# Substitution by substitution: a minibinder against a DUF600 family protein

The target is a DUF600 family protein.

Target sequence: MTTDPTADLIRAVVTHMIGAADDWKSFSMVISLGGGRLSAVSGFAYSPDGAVSAVTARPSQIMPAVEAYLADRYPDGQALPVKFLVQFDRDVKAYEITFEDSDASRWKVTPANLDAIEAELRPTLG

Starting minibinder: LKEILKGGDYVLPNFYELKDAEKEIKDFIKDAKKIDPKEAEKIKFYIIPNPKTKHEFYLVIKKLPQ

Predicted complex (target, then binder):
Amino acid sequence: MTTDPTADLIRAVVTHMIGAADDWKSFSMVISLGGGRLSAVSGFAYSPDGAVSAVTARPSQIMPAVEAYLADRYPDGQALPVKFLVQFDRDVKAYEITFEDSDASRWKVTPANLDAIEAELRPTLG
Amino acid sequence: LKEILKGGDYVLPNFYELKDAEKEIKDFIKDAKKIDPKEAEKIKFYIIPNPKTKHEFYLVIKKLPQ
């Protein structure tokens, strides 16, 4: 890996994730953008026994990796997505990154979806 | 609603700008009131800044006890 912004992003999120149980297996982290920069970080981590924890990361700690990833993925002034979802499963060593170009409400935790959103975002990787 | 607020707290998201955290609070309250105004009144919000930077605002959503 001489230059792998995706792997660096996953590593940064894993390293700086706050709130996960020690035995977490997978996570879904939503990274929201505003004004061309990281605006918000929130997600869920999932344990093998089915426990779910709300997670986040401090923006300053993951910002360099996020910016490097976006510069690589969206060069030459290409329009950035409004948010993206980083999913990782450390048992199967798989990840997936999904981009939302326009709907800021996608993946947003609301009072209406609180009971369902954790399950909806559970990674099914590998 | 109740199941995500483990021990009465929902801790997230972490925002780069204060105004984004404030907007999240307003949107959450608005949506909660539509569903159950009595339960919406039991929700309390805290914004926790990082004293070392002006670009980190941690939002805590807490359900008040009866």

All structures and outcomes described here are computed predictions that no experiment has verified.

## 1. Positions 9 and 56

What happens on changing the binder's aspartate 9 to lysine and glutamate 56 to aspartate? Asp9, in the first strand, has no steady target contact. Glu56, in a loop, rests against target Arg58 and Pro59 and forms a salt bridge with the arginine.

Result: Predicted affinity rises, and this variant becomes the parent sequence, the basis for further substitutions. Lys9 touches target Leu114 and pairs with Glu118, while Asp56 trades its salt bridge for hydrogen bonds to the backbone and side chain of target Ser60. The new charge pair, the shorter acid or both may be responsible.

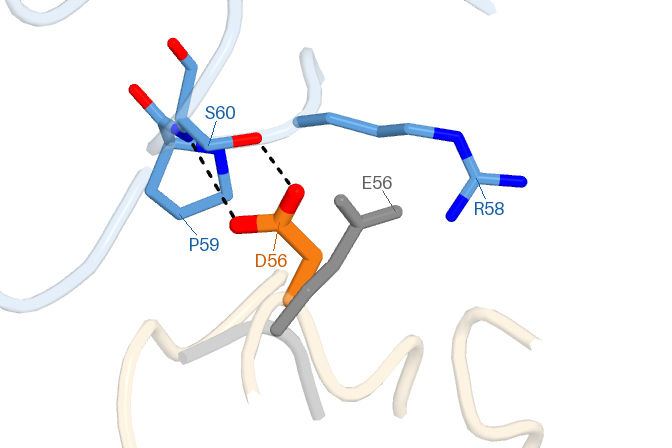
Glutamate 56 to aspartate, with the old side chain gray, the new one orange, and target Arg58, Pro59 and Ser60 blue. The close-ups each come from a single predicted structure, whose polar contacts are dashed; the discussion ignores those that don't recur across predictions.

## 2. Positions 24 and 56

What about glutamate 24 to tryptophan together with aspartate 56 to tryptophan? Glu24, in the binder's helix, forms a salt bridge with target Lys108, and Asp56 bonds to target Ser60.

Result: The pair is expected to reduce affinity, so the parent sequence stays. Trp24 only grazes target Lys108 and Val109, while Trp56 lies against target Leu38, Ser39, Pro59 and Met63. This packing probably fails to repay the lost polar bonds.

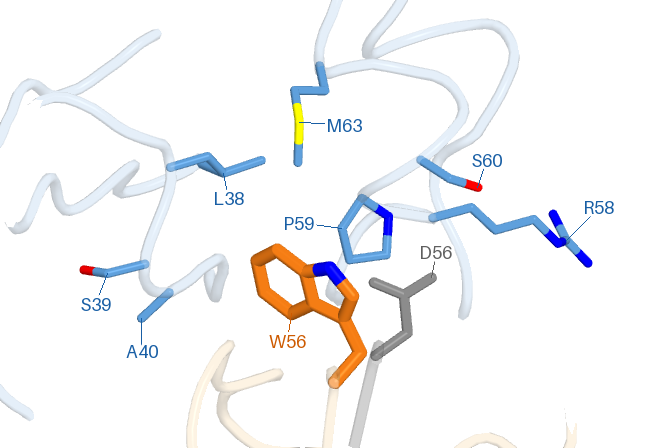
Aspartate 56 to tryptophan, with target Leu38, Ser39, Pro59, Ser60 and Met63.

## 3. Positions 56 and 63

How does the binder respond to aspartate 56 to arginine and lysine 63 to histidine? Asp56 sits against target Arg58, Pro59 and Ser60, and Lys63, in the third strand, touches target Leu114.

Result: Predicted affinity falls sharply, and neither substitution is kept. The variant cannot be placed reliably on the target, so its contacts are unknown. Repulsion between the new arginine and target Arg58 is one possible cause.

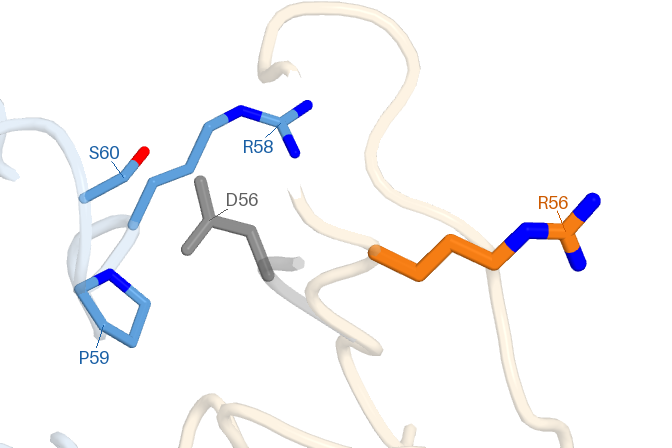
Aspartate 56 to arginine, overlaid on the parent's pose beside target Arg58, Pro59 and Ser60.

## 4. Positions 10 and 56

What follows from tyrosine 10 to histidine and aspartate 56 to leucine? The binder's Tyr10, in the first strand, contacts target Ala54, while Asp56 hydrogen-bonds to target Ser60.

Result: This variant is expected to be a much weaker binder and is set aside. Its position on the target is uncertain. Leucine resembles aspartate in shape, but its side chain cannot hydrogen-bond, which may account for part of the loss.

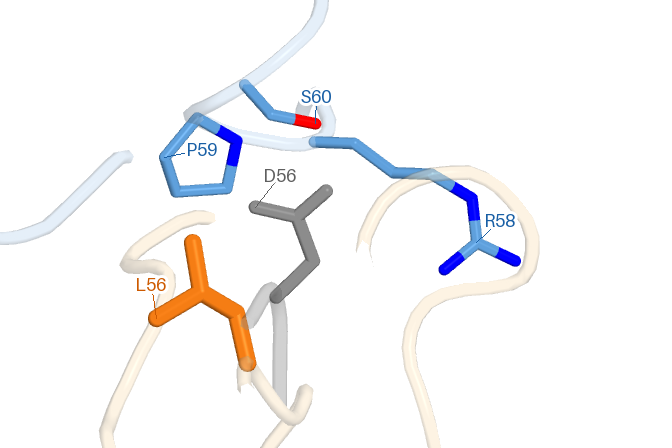
Aspartate 56 to leucine, overlaid on the parent's pose beside target Arg58, Pro59 and Ser60.

## 5. Positions 14 and 16

What is the effect of asparagine 14 to aspartate with tyrosine 16 to valine? Asn14, in the binder's first strand, bonds through its backbone to target Val41 and Thr56. Tyr16, in the following loop, pairs backbones with target Ser39 and touches Arg37, Pro59 and Met63.

Result: Predicted binding is essentially unchanged, and the parent sequence stands. Both backbone pairings survive. Asp14 adds a salt bridge to target Arg58, while Val16 gives up target Arg37 and Met63 for Leu38. Gains and losses may cancel.

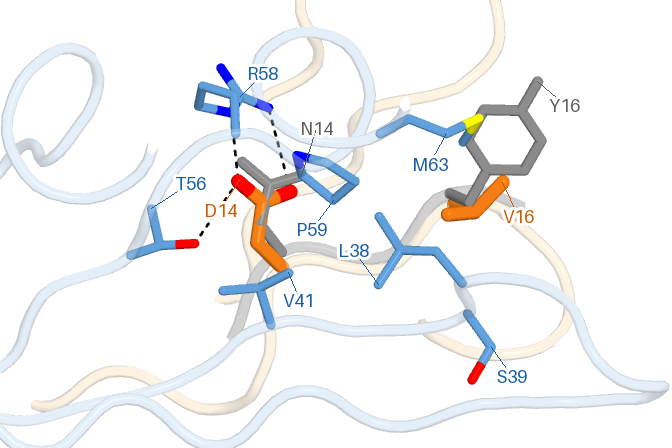
Asparagine 14 to aspartate and tyrosine 16 to valine, with target Leu38, Ser39, Val41, Thr56 and Arg58.

## 6. Positions 11 and 14

How does the first strand take valine 11 to leucine and asparagine 14 to tryptophan? Val11 touches target Phe44 and Val109, and Asn14 lies along target Thr56 through Pro59.

Result: The combination is computed to be unfavorable and is dropped. Trp14 keeps the backbone bonds and reaches target Ile18, but Leu11 loses target Phe44. Binder Tyr10 and Tyr58 also lose contacts, suggesting that the added bulk disturbs nearby packing.

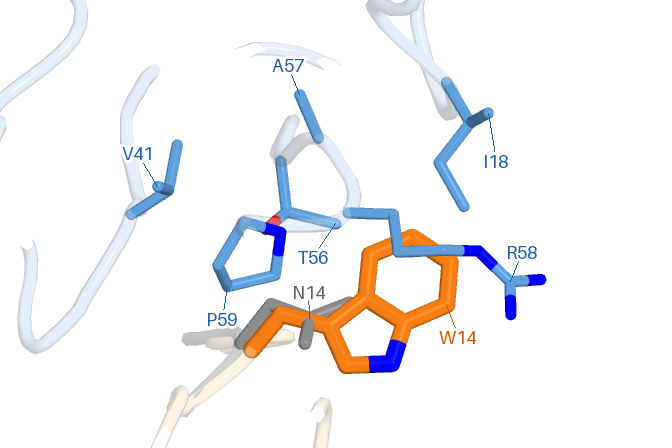
Asparagine 14 to tryptophan, with target Ile18, Val41 and Thr56 through Pro59.

## 7. Position 35

Does isoleucine 35 to methionine make a difference? This residue of the binder's helix leans on target Pro111 and Ala112.

Result: Predicted affinity holds about level, and isoleucine stays. Methionine touches the same residues, so either hydrophobic side chain seems able to cover this patch.

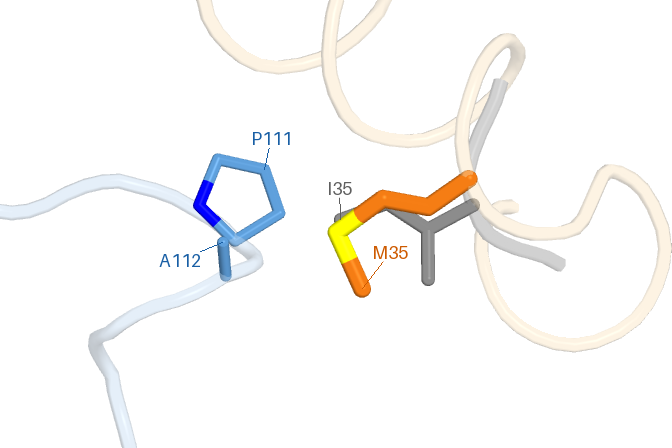
Isoleucine 35 to methionine, with target Pro111 and Ala112.

## 8. Positions 14 and 15

What comes of asparagine 14 to glycine and phenylalanine 15 to glutamate? The binder's Asn14 makes backbone bonds to target Val41 and Thr56, and its neighbor Phe15 covers target Ala40.

Result: Predicted binding is greatly reduced, and the variant is discarded. The binder shifts, Glu15 takes over those backbone bonds, and binder Tyr16 loses its pairing with target Ser39. Glycine's flexibility, the loss of the aromatic ring or both may let the strand slip.

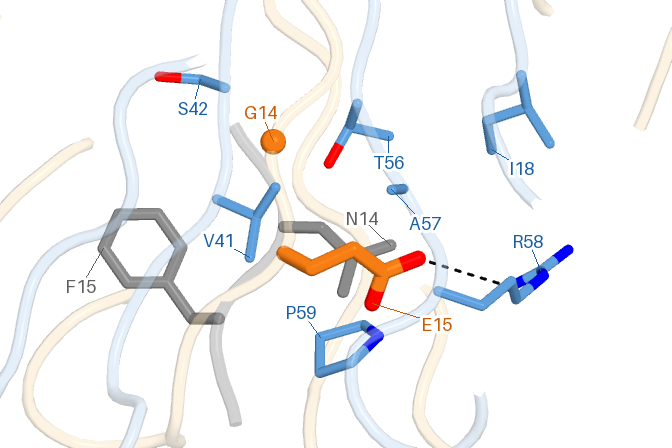
Asparagine 14 to glycine and phenylalanine 15 to glutamate, with target Val41, Ser42, Thr56 and Pro59.

## 9. Positions 15 and 35

How do phenylalanine 15 to asparagine and isoleucine 35 to leucine fare? Phe15 rests on target Ala40, and Ile35 on target Pro111 and Ala112.

Result: Predicted affinity falls, so neither is retained. Asn15 hardly reaches the target, Leu35 loses target Ala112, and binder Asn14, Asp20 and Glu24 each lose a polar bond. The phenyl ring may help seat the strand, although this variant cannot separate the two substitutions.

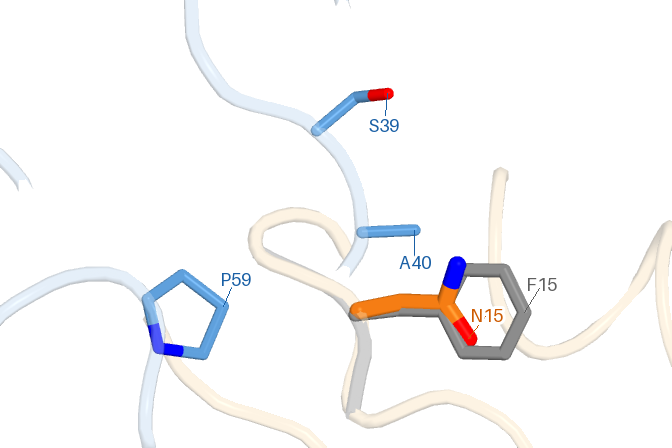
Phenylalanine 15 to asparagine, with target Ser39, Ala40 and Pro59.

## 10. Position 13

What does proline 13 to isoleucine do? Pro13, in the binder's first strand, makes only glancing contact with target Val41, Ser42 and Thr56.

Result: The substitution is expected to enhance affinity and joins the parent sequence. Ile13 settles against target Ser42, and the backbone of binder Leu12 gains a hydrogen bond to that serine. Proline constrains the backbone whereas isoleucine favors an extended one, so the strand probably fits the target more closely.

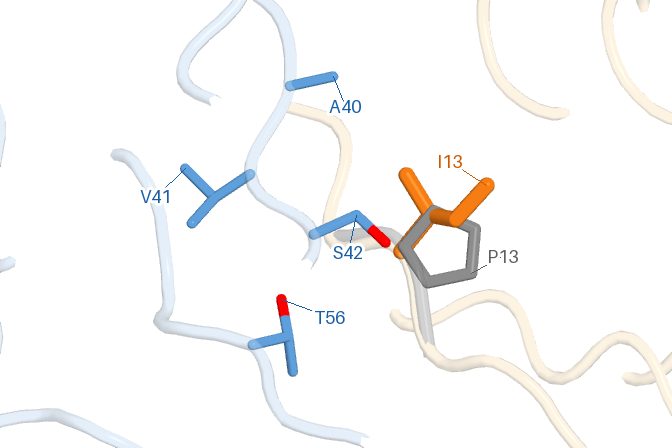
Proline 13 to isoleucine, with target Ala40, Val41, Ser42 and Thr56.

## 11. Positions 28 and 56

Where do phenylalanine 28 to isoleucine and aspartate 56 to glutamate lead? Phe28, in the binder's helix, spans target Val109, Thr110 and Pro111, while Asp56 bonds to target Ser60.

Result: Predicted binding is reduced, leaving the parent sequence in place. Ile28 reaches only target Pro111. Glu56 keeps the bonds to target Ser60 and adds a salt bridge with Arg58. Lost aromatic coverage is a plausible cause, though the longer acid may contribute.

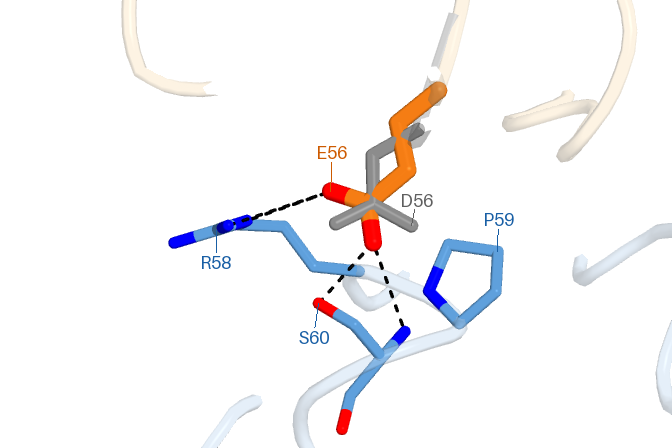
Aspartate 56 to glutamate, with target Arg58, Pro59 and Ser60.

## 12. Position 14

What about asparagine 14 to valine on its own? Asn14 lies along target Thr56 through Pro59, with backbone bonds to target Val41 and Thr56.

Result: The variant is expected to be a weaker binder and is not kept. Val14 still pairs with target Val41 but loses the bond to Thr56 and the contacts with Ala57 and Arg58. A branched, nonpolar side chain apparently fits poorly against this target loop.

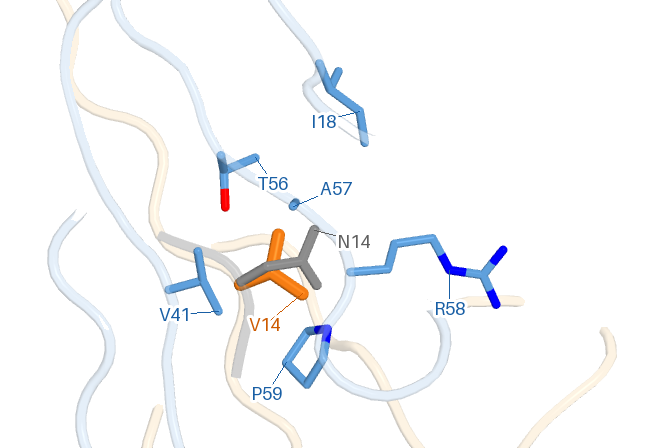
Asparagine 14 to valine, with target Val41 and Thr56 through Pro59.

## 13. Position 10

Does tyrosine 10 to leucine alter the picture? The binder's Tyr10 lies against target Ala54.

Result: Predicted binding is about the same, and tyrosine remains. Leu10 merely brushes target Phe44 and Ala54, which suggests that the ring's contact contributes little.

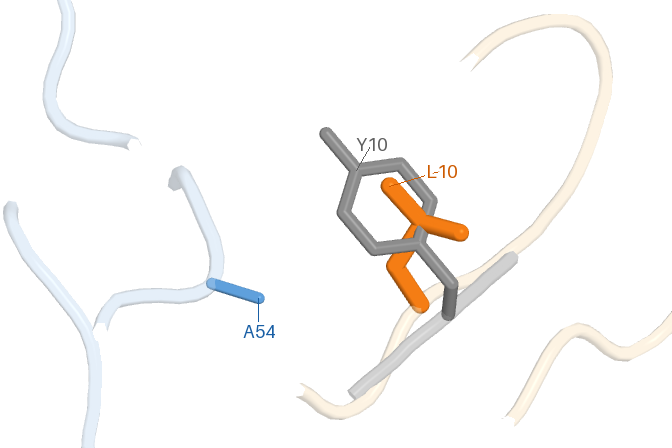
Tyrosine 10 to leucine, with target Ala54.

## 14. Positions 14 and 58

What happens with asparagine 14 to tyrosine and tyrosine 58 to tryptophan? Binder Asn14 and Tyr58 both touch target Thr56, and Tyr58, in the third strand, also meets target Ile18.

Result: This pair is computed to be unfavorable and is left behind. Tyr14 retains the backbone bonds, reaches target Ile18 and hydrogen-bonds to target Arg58, while binder Trp58 loses target Thr56. The contacts do not clearly explain the outcome, though the larger rings may crowd each other.

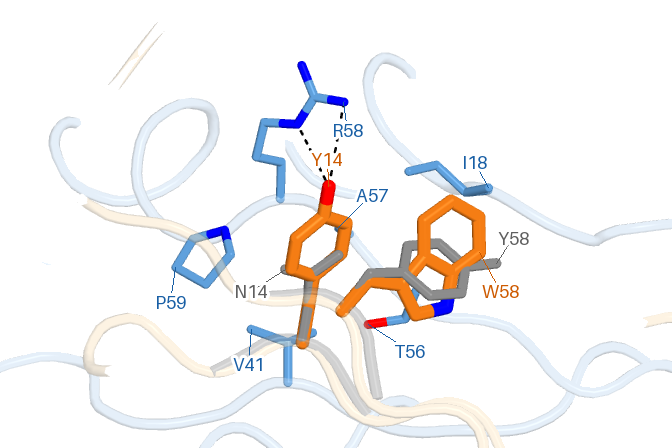
Asparagine 14 to tyrosine and tyrosine 58 to tryptophan, with target Ile18, Val41, Thr56 and Arg58.

## 15. Positions 13 and 56

How do isoleucine 13 to glutamine and aspartate 56 to histidine compare with the parent sequence? Ile13 contacts target Ser42, and Asp56 bonds to target Ser60 beside Arg58.

Result: Predicted affinity falls steeply, and both are rejected. The new residues keep their predecessors' contacts, so these leave the large drop unexplained. Losing a negative charge near target Arg58, or isoleucine's preference for strands, could matter.

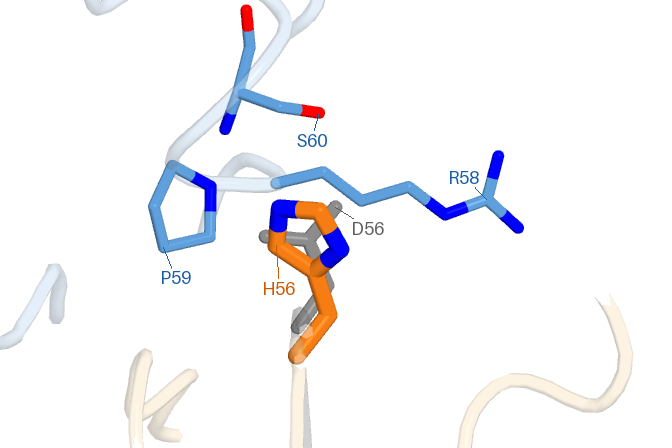
Aspartate 56 to histidine, with target Arg58, Pro59 and Ser60.

## 16. Position 31

What is the effect of aspartate 31 to methionine? Asp31, in the binder's helix, touches target Pro111.

Result: The substitution is computed to be roughly neutral and is not carried forward. Met31 contacts target Thr110 as well as Pro111, but the extra nonpolar surface appears to add little.

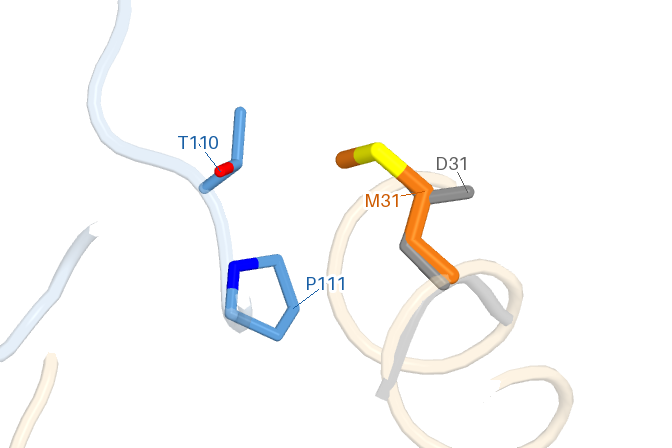
Aspartate 31 to methionine, with target Thr110 and Pro111.

## 17. Positions 28 and 35

How does the binder's helix respond to phenylalanine 28 to tyrosine and isoleucine 35 to proline? Phe28 covers target Val109 through Pro111, and Ile35 touches target Pro111 and Ala112.

Result: Together they are expected to reduce affinity, and the parent sequence stays. Tyr28 loses target Val109, and Pro35 makes no lasting target contact. Since methionine is tolerated at position 35, proline's short reach and tendency to break helices are plausible causes, though Tyr28 may share the blame.

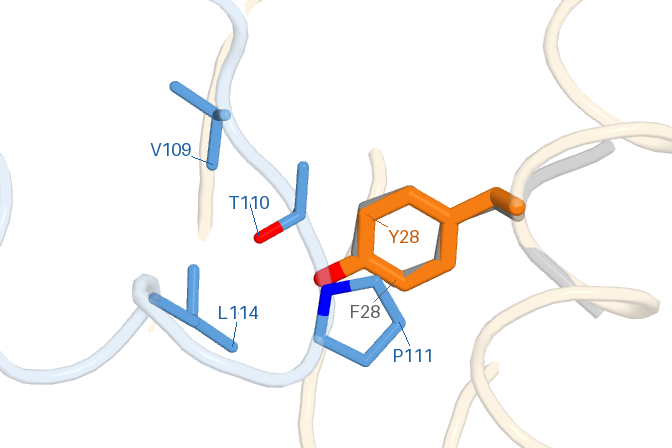
Phenylalanine 28 to tyrosine, with target Val109, Thr110, Pro111 and Leu114.

## 18. Positions 14 and 43

What follows from asparagine 14 to serine and isoleucine 43 to tyrosine? Asn14 bonds through its backbone to target Val41 and Thr56. Ile43, in the binder's second strand, has no steady target contact.

Result: Predicted binding is improved, and both substitutions are kept. Ser14 preserves the backbone bonds and adds a side-chain hydrogen bond to target Thr56, while Tyr43 lightly touches target Pro111 and Leu114. The serine's hydroxyl offers a likely explanation, but neither substitution is tested alone.

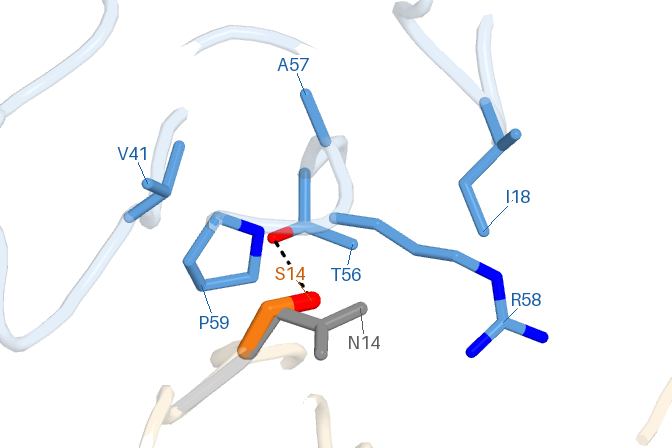
Asparagine 14 to serine, with target Val41 and Thr56 through Pro59.

## The final design

Variant 18 is the best overall and is expected to be a much stronger binder than the starting design. It carries Lys9, Ile13, Ser14, Tyr43 and Asp56.

Final sequence: LKEILKGGKYVLISFYELKDAEKEIKDFIKDAKKIDPKEAEKYKFYIIPNPKTKHDFYLVIKKLPQ

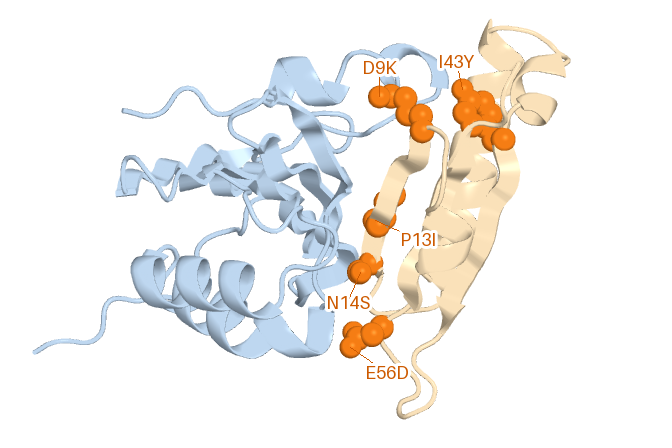
The final complex, with the target pale blue, the binder pale orange, and side chains that differ from the start as orange spheres.

## What this target wants from a binder

The predictions favor a first strand and adjoining loop whose backbone bonds to target Ser39, Val41, Ser42 and Thr56. Isoleucine suits binder position 13 better than proline, the only gain traced to a single substitution. Position 14 favors a small polar side chain such as serine, asparagine or aspartate, while variants with valine, glycine or a large ring fare worse. Phenylalanine at 15 appears worth keeping over target Ala40.

At binder position 56, the predictions favor aspartate, a short acid that bonds to target Ser60 beside Arg58. Every variant replacing it loses predicted affinity, although each also carries a second substitution. Complementary charges appear useful elsewhere too, with binder Lys9 facing target Glu118 and binder Glu24 facing target Lys108.

Around target Pro111, the predictions favor hydrophobic cover from the binder's helix: phenylalanine at 28 and isoleucine or methionine at 35, with proline best avoided. Binder positions 10 and 31 look more forgiving, accepting leucine and methionine respectively with little change in predicted binding.